# Point mutations in a nanobody modelled against a Rheinheimera copper-binding protein

Target, a copper-binding protein from Rheinheimera: MSKTLGLMLLLSCSSANAMPHDAVNHAAHSAVAQTANAAQQKTTELTKATVRKIDLAQGKITLKHEAIKNIGMPPMTMVFKVADPAMLQGIALDDEVLFAAEKQDRKLLITVLEKQQKP

Starting nanobody (VHH): QVQLQESGGGLVQPGGSLRLSCAASGSISRLVLMGWYRQTPGNQRELVATIWSGGGTEYADSLKGRFTISRENAENTVYLQMNSLKPEDTAIYYCKYRLFANPRSVVDYWGQGTQVTVSS

The two are predicted to dock like this:
Amino acid sequence: MSKTLGLMLLLSCSSANAMPHDAVNHAAHSAVAQTANAAQQKTTELTKATVRKIDLAQGKITLKHEAIKNIGMPPMTMVFKVADPAMLQGIALDDEVLFAAEKQDRKLLITVLEKQQKP
Amino acid sequence: QVQLQESGGGLVQPGGSLRLSCAASGSISRLVLMGWYRQTPGNQRELVATIWSGGGTEYADSLKGRFTISRENAENTVYLQMNSLKPEDTAIYYCKYRLFANPRSVVDYWGQGTQVTVSS
Repeated sequence: MSKTLGLMLLLSCSSANAMPHDAVNHAAHSAVAQTANAAQQKTTELTKATVRKIDLAQGKITLKHEAIKNIGMPPMTMVFKVADPAMLQGIALDDEVLFAAEKQDRKLLITVLEKQQKP
Repeated sequence: QVQLQESGGGLVQPGGSLRLSCAASGSISRLVLMGWYRQTPGNQRELVATIWSGGGTEYADSLKGRFTISRENAENTVYLQMNSLKPEDTAIYYCKYRLFANPRSVVDYWGQGTQVTVSS
């Protein structure tokens, strides 16, 4: 359907379907083509942190972290629940880690956690 | 590049079931998670379920017990089994894959969505 509007470039598109004028104008031709063609993608930079505490039983980790850009959180030390307890394997106190966090159902959840590698 | 293809959506009666699938193609390396989100008009996209590469799962609290996320290891495919469907489950359902892009970043890929309509 949206791709059919691209065909209207060739002929009298103005005669099609009596759509609301604002919707037609805001359906700017390039934006419609983009949504039809590809998987959308978004890149997130991981956040640096130092491990302060690990609670394997509850699947929680305390991180002294740098600013978390994707949720607008300033640098601080706080407790996070990890999404997958397997993420805590191989993580130790005072490790430098890279992580991503998201707010889900009013909880802060670590969705990526990886020990930072040194050559 | 990663391309995602959702399938399994459609029209179903209240109380019915649907199984959504999302197959990923392209270069899938260092998978972090796969998941399902949904969106209704005028609202933000909301979490339905996530499964991590280590097997852990997370569900939106309101959907626990009715929806089950699972994966097929060999095919890079994630599934959402939806049971006891209600009209309020009507939405566009999107799959999401997260991969490491490099040691310092992750990339999320989103599908184009599949419509689920629960109506008599």

The site is made up largely of target strands spanning Q41 to E45 and parts of L98 to E114, together with a patch from A83 to M87. In the starting design, binder residues R104, V106, D108 and W110 pair backbone to backbone with target L46, T44, K42 and Q40, so that CDR3 runs alongside the target like an added strand. CDR2 covers the patch around target D84, and CDR1 reaches target E114.

Numbering is sequential along each chain and follows no antibody scheme. All structures and outcomes are computed rather than measured, so real binding may differ.

## 1. S to T at position 105

Predicted affinity after S to T at position 105 is unchanged. The CDR3 serine only grazes target T43 to L46, whereas threonine, with its extra methyl group, rests against T43. The added contact brings no evident benefit, and the starting design is retained.

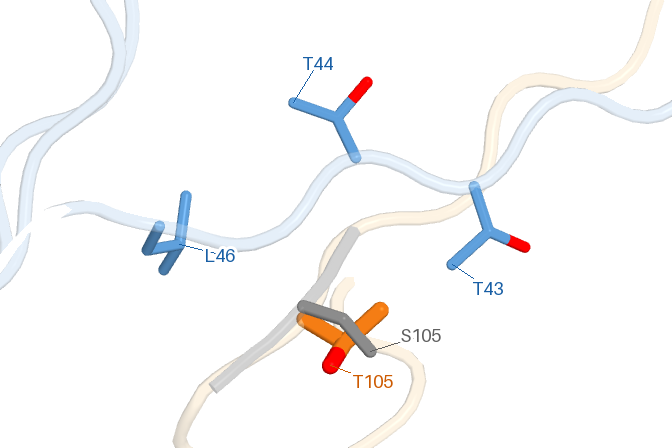
S to T at position 105, with the old binder laid onto the new pose, the old side chain in gray, the new in orange, and target T43, T44 and L46 in blue. In every panel, a dashed line is a polar contact in that particular model; a bond that most other predictions lack is treated as absent in the text.

## 2. Y to W at position 59

Should Y be changed to W at position 59, recognition of the target is expected to continue unaltered. Neither ring makes a lasting contact with the target from this CDR2 position, which probably explains the indifference. Tyrosine stays.

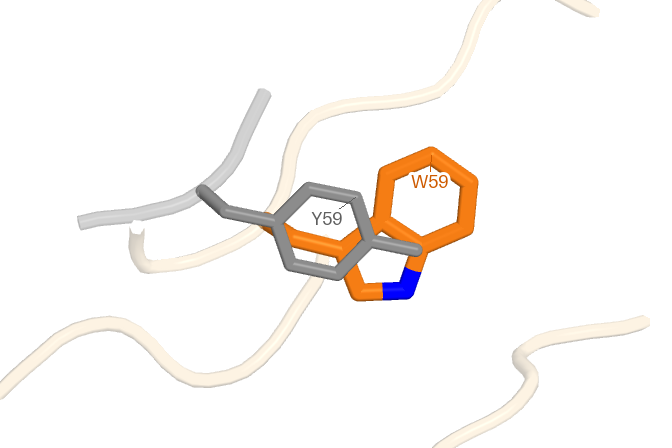
Y to W at position 59, with no target residue near enough to draw.

## 3. W to N at position 52

For W to N at position 52, the predicted outcome is no change in affinity. The CDR2 tryptophan lies against target A83, D84, M87 and T111 and hydrogen bonds to the T111 backbone. Asparagine instead bonds to D84, while the pose shifts and binder R30 loses its salt bridge to target E114. The new arrangement may offset these losses, but it is not carried forward.

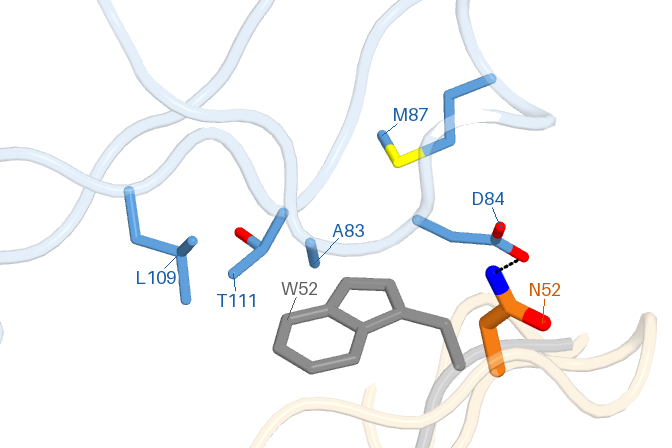
W to N at position 52, with target A83, D84, M87, L109 and T111.

## 4. A to R at position 101

Modelled affinity after A to R at position 101 is improved. The CDR3 alanine has no stable target contact, and arginine merely brushes target T43, so the local contacts do not explain the gain. Elsewhere, the backbone of binder G56 gains a hydrogen bond to target D84 and binder R104 settles against target K48, suggesting an indirect effect. This becomes the best design so far.

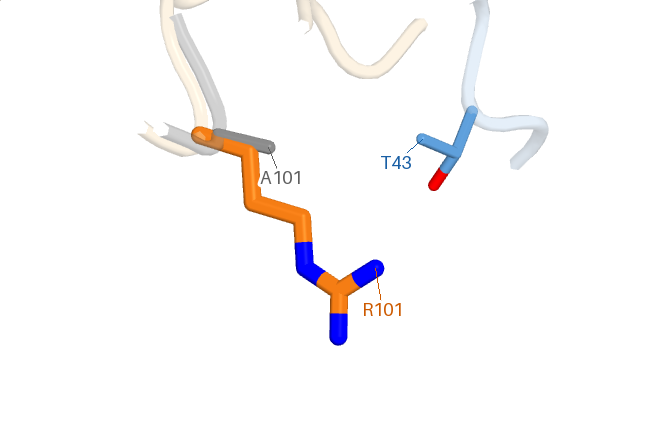
A to R at position 101, with target T43 and the old binder laid onto the new pose.

## 5. Y to N at position 109

Should Y be changed to N at position 109, recognition is predicted to deteriorate sharply. The tyrosine lies against target Q41, between binder D108 and W110 in the paired backbone segment. With asparagine, the binder cannot be placed reliably, so its contacts are unknown. A short polar side chain may give this end of CDR3 too little support, and tyrosine is kept.

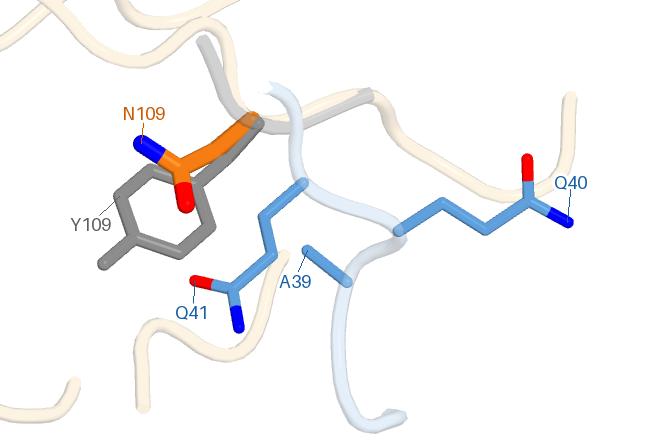
Y to N at position 109, laid onto the earlier design's pose, with target A39, Q40 and Q41.

## 6. P to G at position 103

For P to G at position 103, the predicted outcome is a loss of affinity. Proline makes only glancing contact with target L46 and L98, and the glycine variant has no dependable pose. Since proline restricts the backbone and glycine frees it, the loss may reflect a less well organized CDR3 loop. Proline stays.

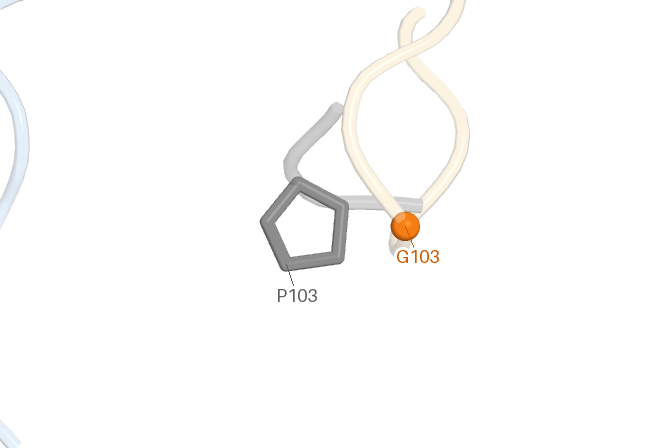
P to G at position 103, laid onto the earlier design's pose, with no target residue near enough to draw.

## 7. R to N at position 30

Computed affinity after R to N at position 30 is reduced. The CDR1 arginine forms a salt bridge with target E114, which the shorter, neutral asparagine cannot make, and the variant's placement is uncertain. Loss of the charge pair is a plausible cause, although design 3 loses the same bridge without penalty in a shifted pose. Arginine is retained.

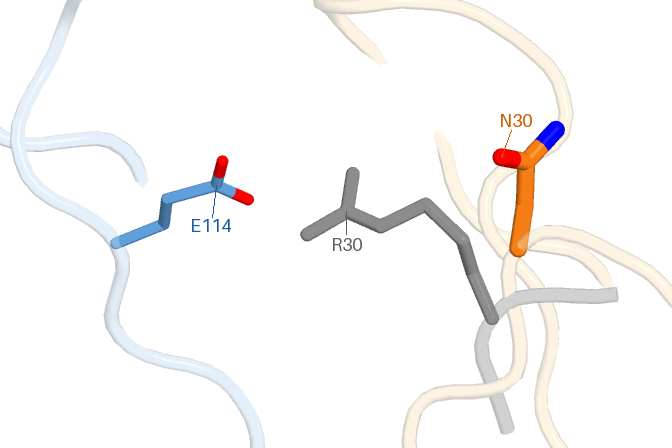
R to N at position 30, with target E114.

## 8. R to G at position 104

Should R be changed to G at position 104, recognition is expected to improve greatly. The CDR3 arginine presses against target K48 and L98, bringing its positive charge close to that of the lysine. Glycine removes the side chain and keeps the backbone hydrogen bond to target L46. The backbone of binder G54 also gains a bond to target D84, while binder R98 loses its bond to target T111 and binder F100 its contact with target L46.

Relief of repulsion, reduced crowding and greater backbone freedom could each contribute. The best design so far now carries R101 and G104.

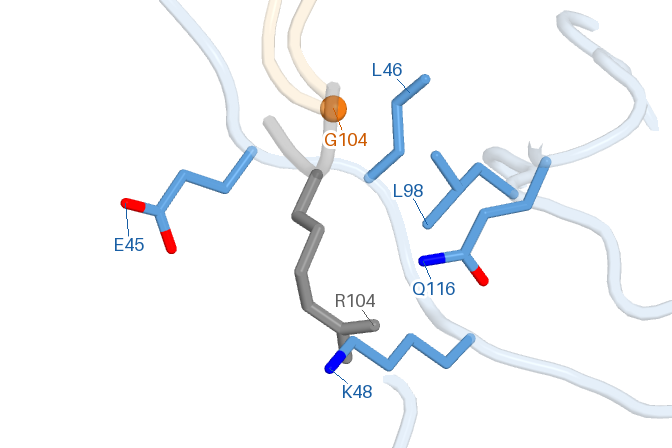
R to G at position 104, with target E45, L46, K48, L98 and Q116.

## 9. E to I at position 58

For E to I at position 58, the predicted outcome is a large loss of affinity. Both side chains lie against target L109 from CDR2, so that contact does not explain the result. However, the pose shifts, and binder V107 and W110 lose their packing against target Q41 and Q40, respectively. An apparently good hydrophobic match may thus disturb a distant part of the interface. Glutamate stays.

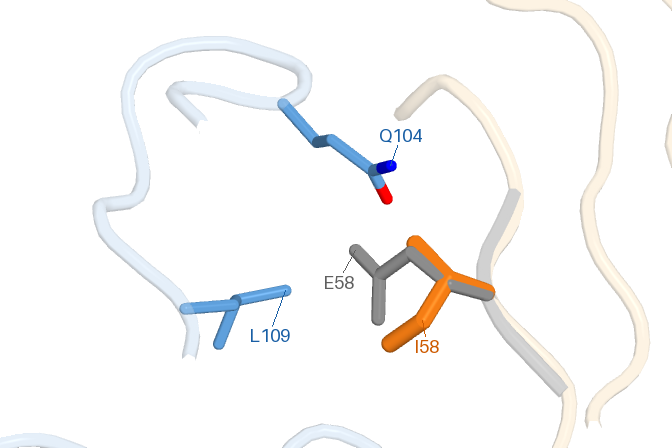
E to I at position 58, with target Q104 and L109 and the old binder laid onto the new pose.

## 10. G to S at position 104

Predicted affinity after G to S at position 104 is greatly reduced. The backbone bond to target L46 persists, binder D61 gains a salt bridge to target K107, and binder G54 loses its backbone bond to target D84. Serine is neutral, so charge relief alone is unlikely to account for the advantage of glycine. The loop may need a conformation or a close approach that a side chain hinders. Glycine is kept.

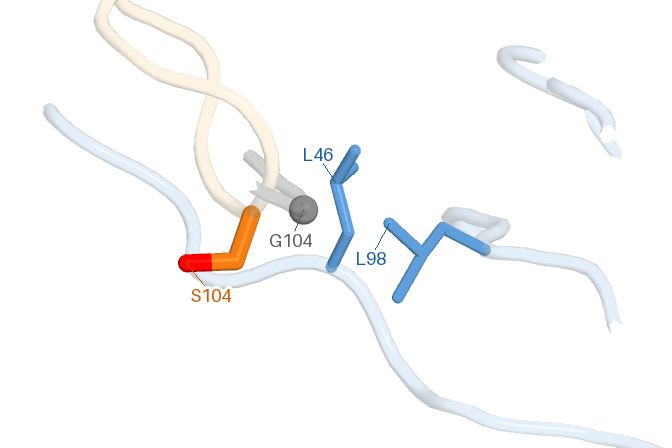
G to S at position 104, with target L46 and L98.

## 11. G to S at position 56

Should G be changed to S at position 56, recognition is predicted to improve. The CDR2 glycine only skims target A83 and D84, whereas serine sits against D84 and hydrogen bonds to it. A small side chain appears to fit well beside this aspartate, even though binder W110 loses its packing against target Q40. S56 joins R101 and G104 in the best design so far.

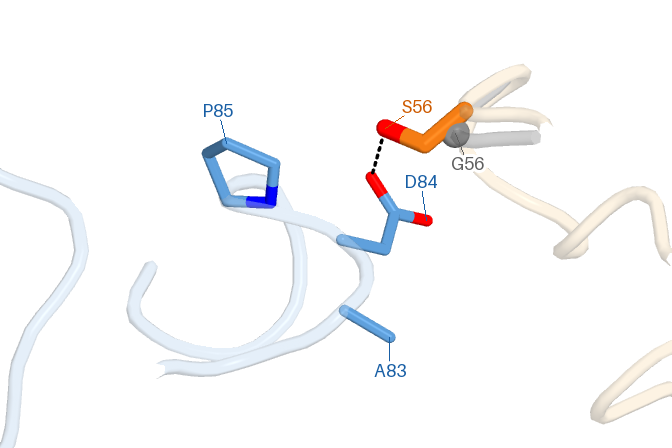
G to S at position 56, with target A83, D84 and P85.

## 12. S to T at position 105

For S to T at position 105 in this newer background, the predicted outcome is no change in affinity. Threonine turns the light contacts of serine into packing against target T43 and E45, and binder V107 also comes to rest on T43. As in design 1, closer contact along this strand offers no clear advantage, and serine stays.

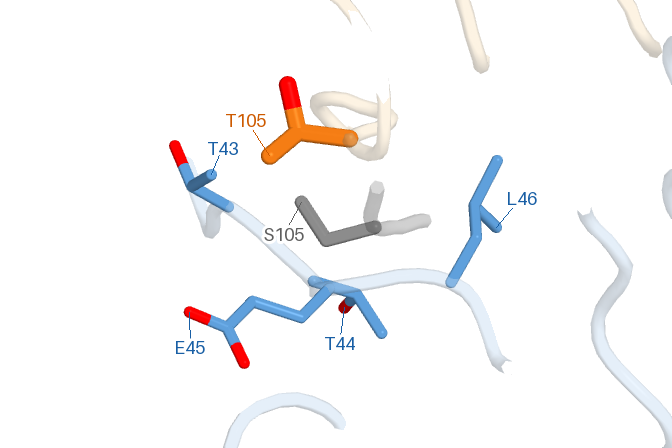
S to T at position 105, with target T43, T44, E45 and L46.

## 13. W to Y at position 52

Modelled affinity after W to Y at position 52 is unchanged. Tyrosine covers the same target residues, A83, D84, M87 and T111, but lacks the hydrogen bond to the T111 backbone. Together with design 3, this suggests that the bond is dispensable and the position fairly tolerant. Tryptophan is retained.

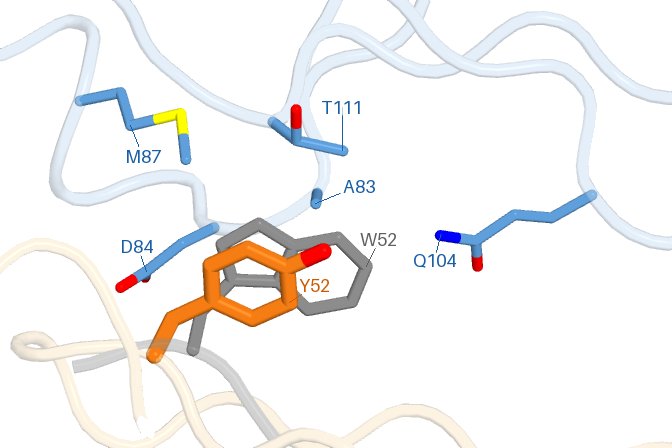
W to Y at position 52, with target A83, D84, M87, Q104 and T111.

## 14. L to R at position 33

Should L be changed to R at position 33, recognition is expected to deteriorate. The CDR1 leucine scarcely reaches target T111, while arginine forms a salt bridge with target E102 and the pose shifts. Accommodating a long, charged side chain may cost more than the new bridge returns. Leucine stays.

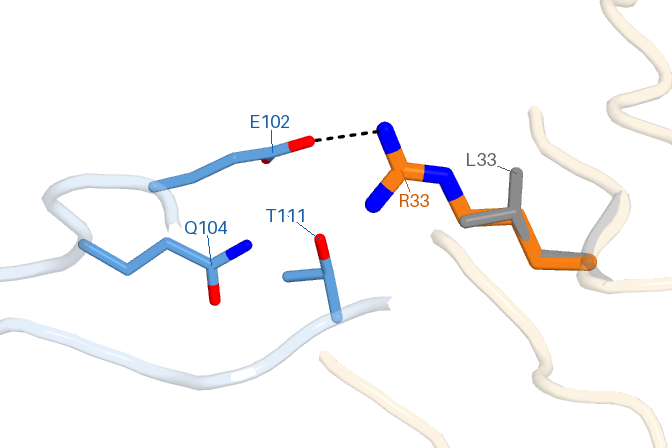
L to R at position 33, with target E102, Q104 and T111 and the old binder laid onto the new pose.

## 15. S to A at position 56

For S to A at position 56, the predicted outcome is no change in affinity. Alanine gives up the hydrogen bond to target D84 but still lies against it. The pose shifts, and binder W110 regains its packing against target Q40. The advantage of serine over glycine may therefore come from filling a small space, or the restored contact may compensate for the lost bond. Serine is kept.

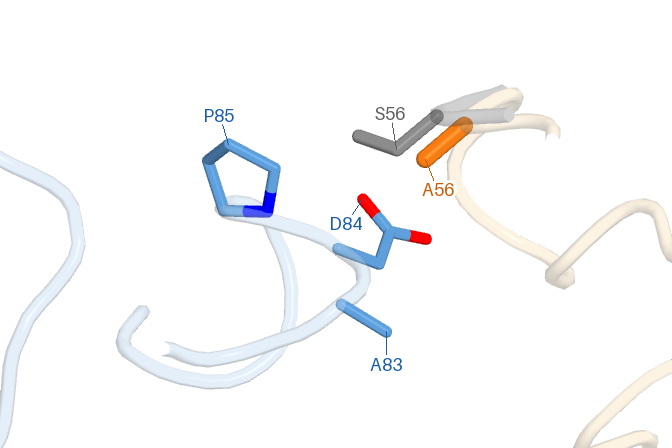
S to A at position 56, with target A83, D84 and P85.

## 16. G to A at position 104

Computed affinity after G to A at position 104 is greatly reduced. Alanine preserves the backbone bond to target L46 and adds contact with target L98, but binder V32 no longer rests on target V112. Arginine, serine and alanine all fare much worse than glycine, which suggests that even a methyl group interferes with the shape or seating of the loop. Glycine stays.

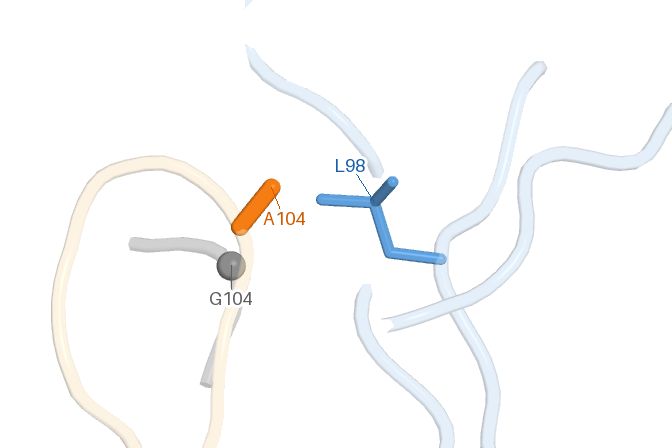
G to A at position 104, with target L98.

## 17. S to L at position 56

Should S be changed to L at position 56, recognition is predicted to deteriorate sharply. Serine fits against target D84 and bonds to it, whereas the leucine variant yields no trustworthy pose. Because alanine is tolerated, the missing hydroxyl is an unlikely explanation. More probably, leucine is too bulky and hydrophobic for the space beside the aspartate. Serine is retained.

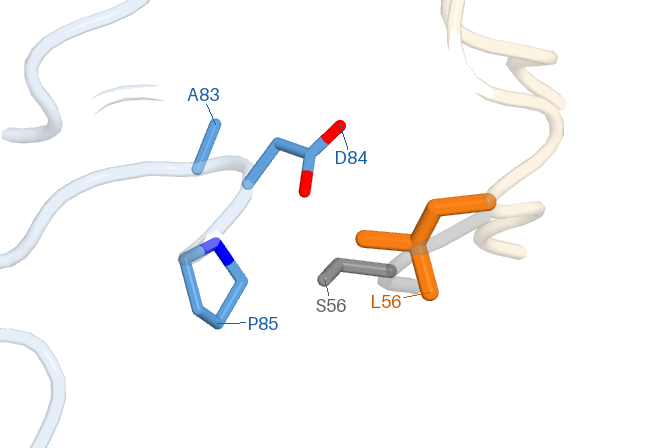
S to L at position 56, with target A83, D84 and P85.

## 18. V to I at position 107

For V to I at position 107, the predicted outcome is no change in affinity. The CDR3 valine lightly contacts target Q41, K42 and T43, and the longer isoleucine lies more firmly on Q41. As at position 105, an extra carbon seems to add little to a segment already paired through its backbone. Valine stays.

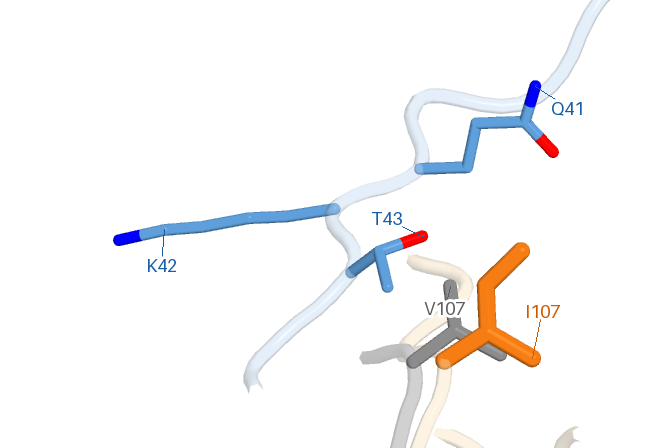
V to I at position 107, with target Q41, K42 and T43.

## 19. Y to K at position 109

Predicted affinity after Y to K at position 109 is reduced. Lysine still lies against target Q41, so simply reaching that residue is not enough. Taken with the asparagine of design 5, this suggests that a broad, rigid ring suits the glutamine better than a short polar or flexible charged side chain. Tyrosine is kept.

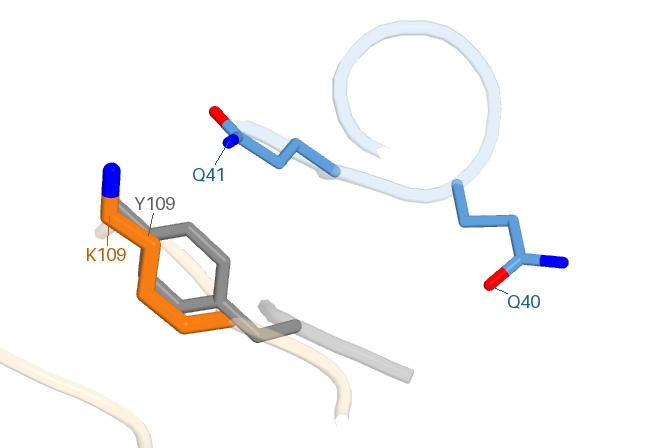
Y to K at position 109, with target Q40 and Q41.

## Final design

The best design overall is design 11: QVQLQESGGGLVQPGGSLRLSCAASGSISRLVLMGWYRQTPGNQRELVATIWSGGSTEYADSLKGRFTISRENAENTVYLQMNSLKPEDTAIYYCKYRLFRNPGSVVDYWGQGTQVTVSS

It combines G to S at position 56, A to R at position 101 and R to G at position 104. It is predicted to bind far better than the starting nanobody, although confidence in the modelled interface is only moderate.

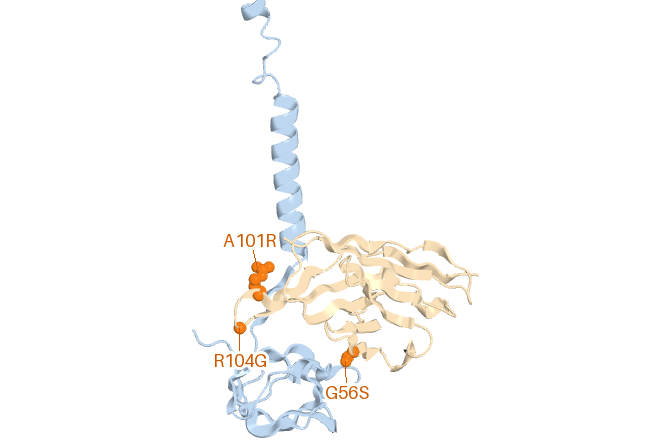
The whole final complex, with the target in pale blue, the binder in pale orange and the side chains that differ from the start as orange spheres.

## What the target wants from a binder

The predictions favor backbone pairing of binder G104, V106, D108 and W110 with target L46, T44, K42 and Q40. Beside it, binder V32, F100 and V106 supply hydrophobic contact with target V112, though none of these three is varied here. Within CDR3, the clearest preference is for glycine at position 104, with tyrosine favored at 109, proline at 103 and, for less evident reasons, arginine at 101.

Outside CDR3, the predictions favor a small side chain, serine or alanine, at binder position 56 beside target D84. They also favor keeping binder R30 opposite target E114, along with binder L33 and E58. Positions 52, 59, 105 and 107 accept the substitutions tried without clear gain.

The changes predicted to weaken binding are a side chain at 104, bulk at 56, replacement of the ring at 109, glycine at 103, asparagine at 30, isoleucine at 58 and arginine at 33. The last two offer attractive local chemistry but shift the pose, so a new contact is best judged by how the whole modelled interface responds.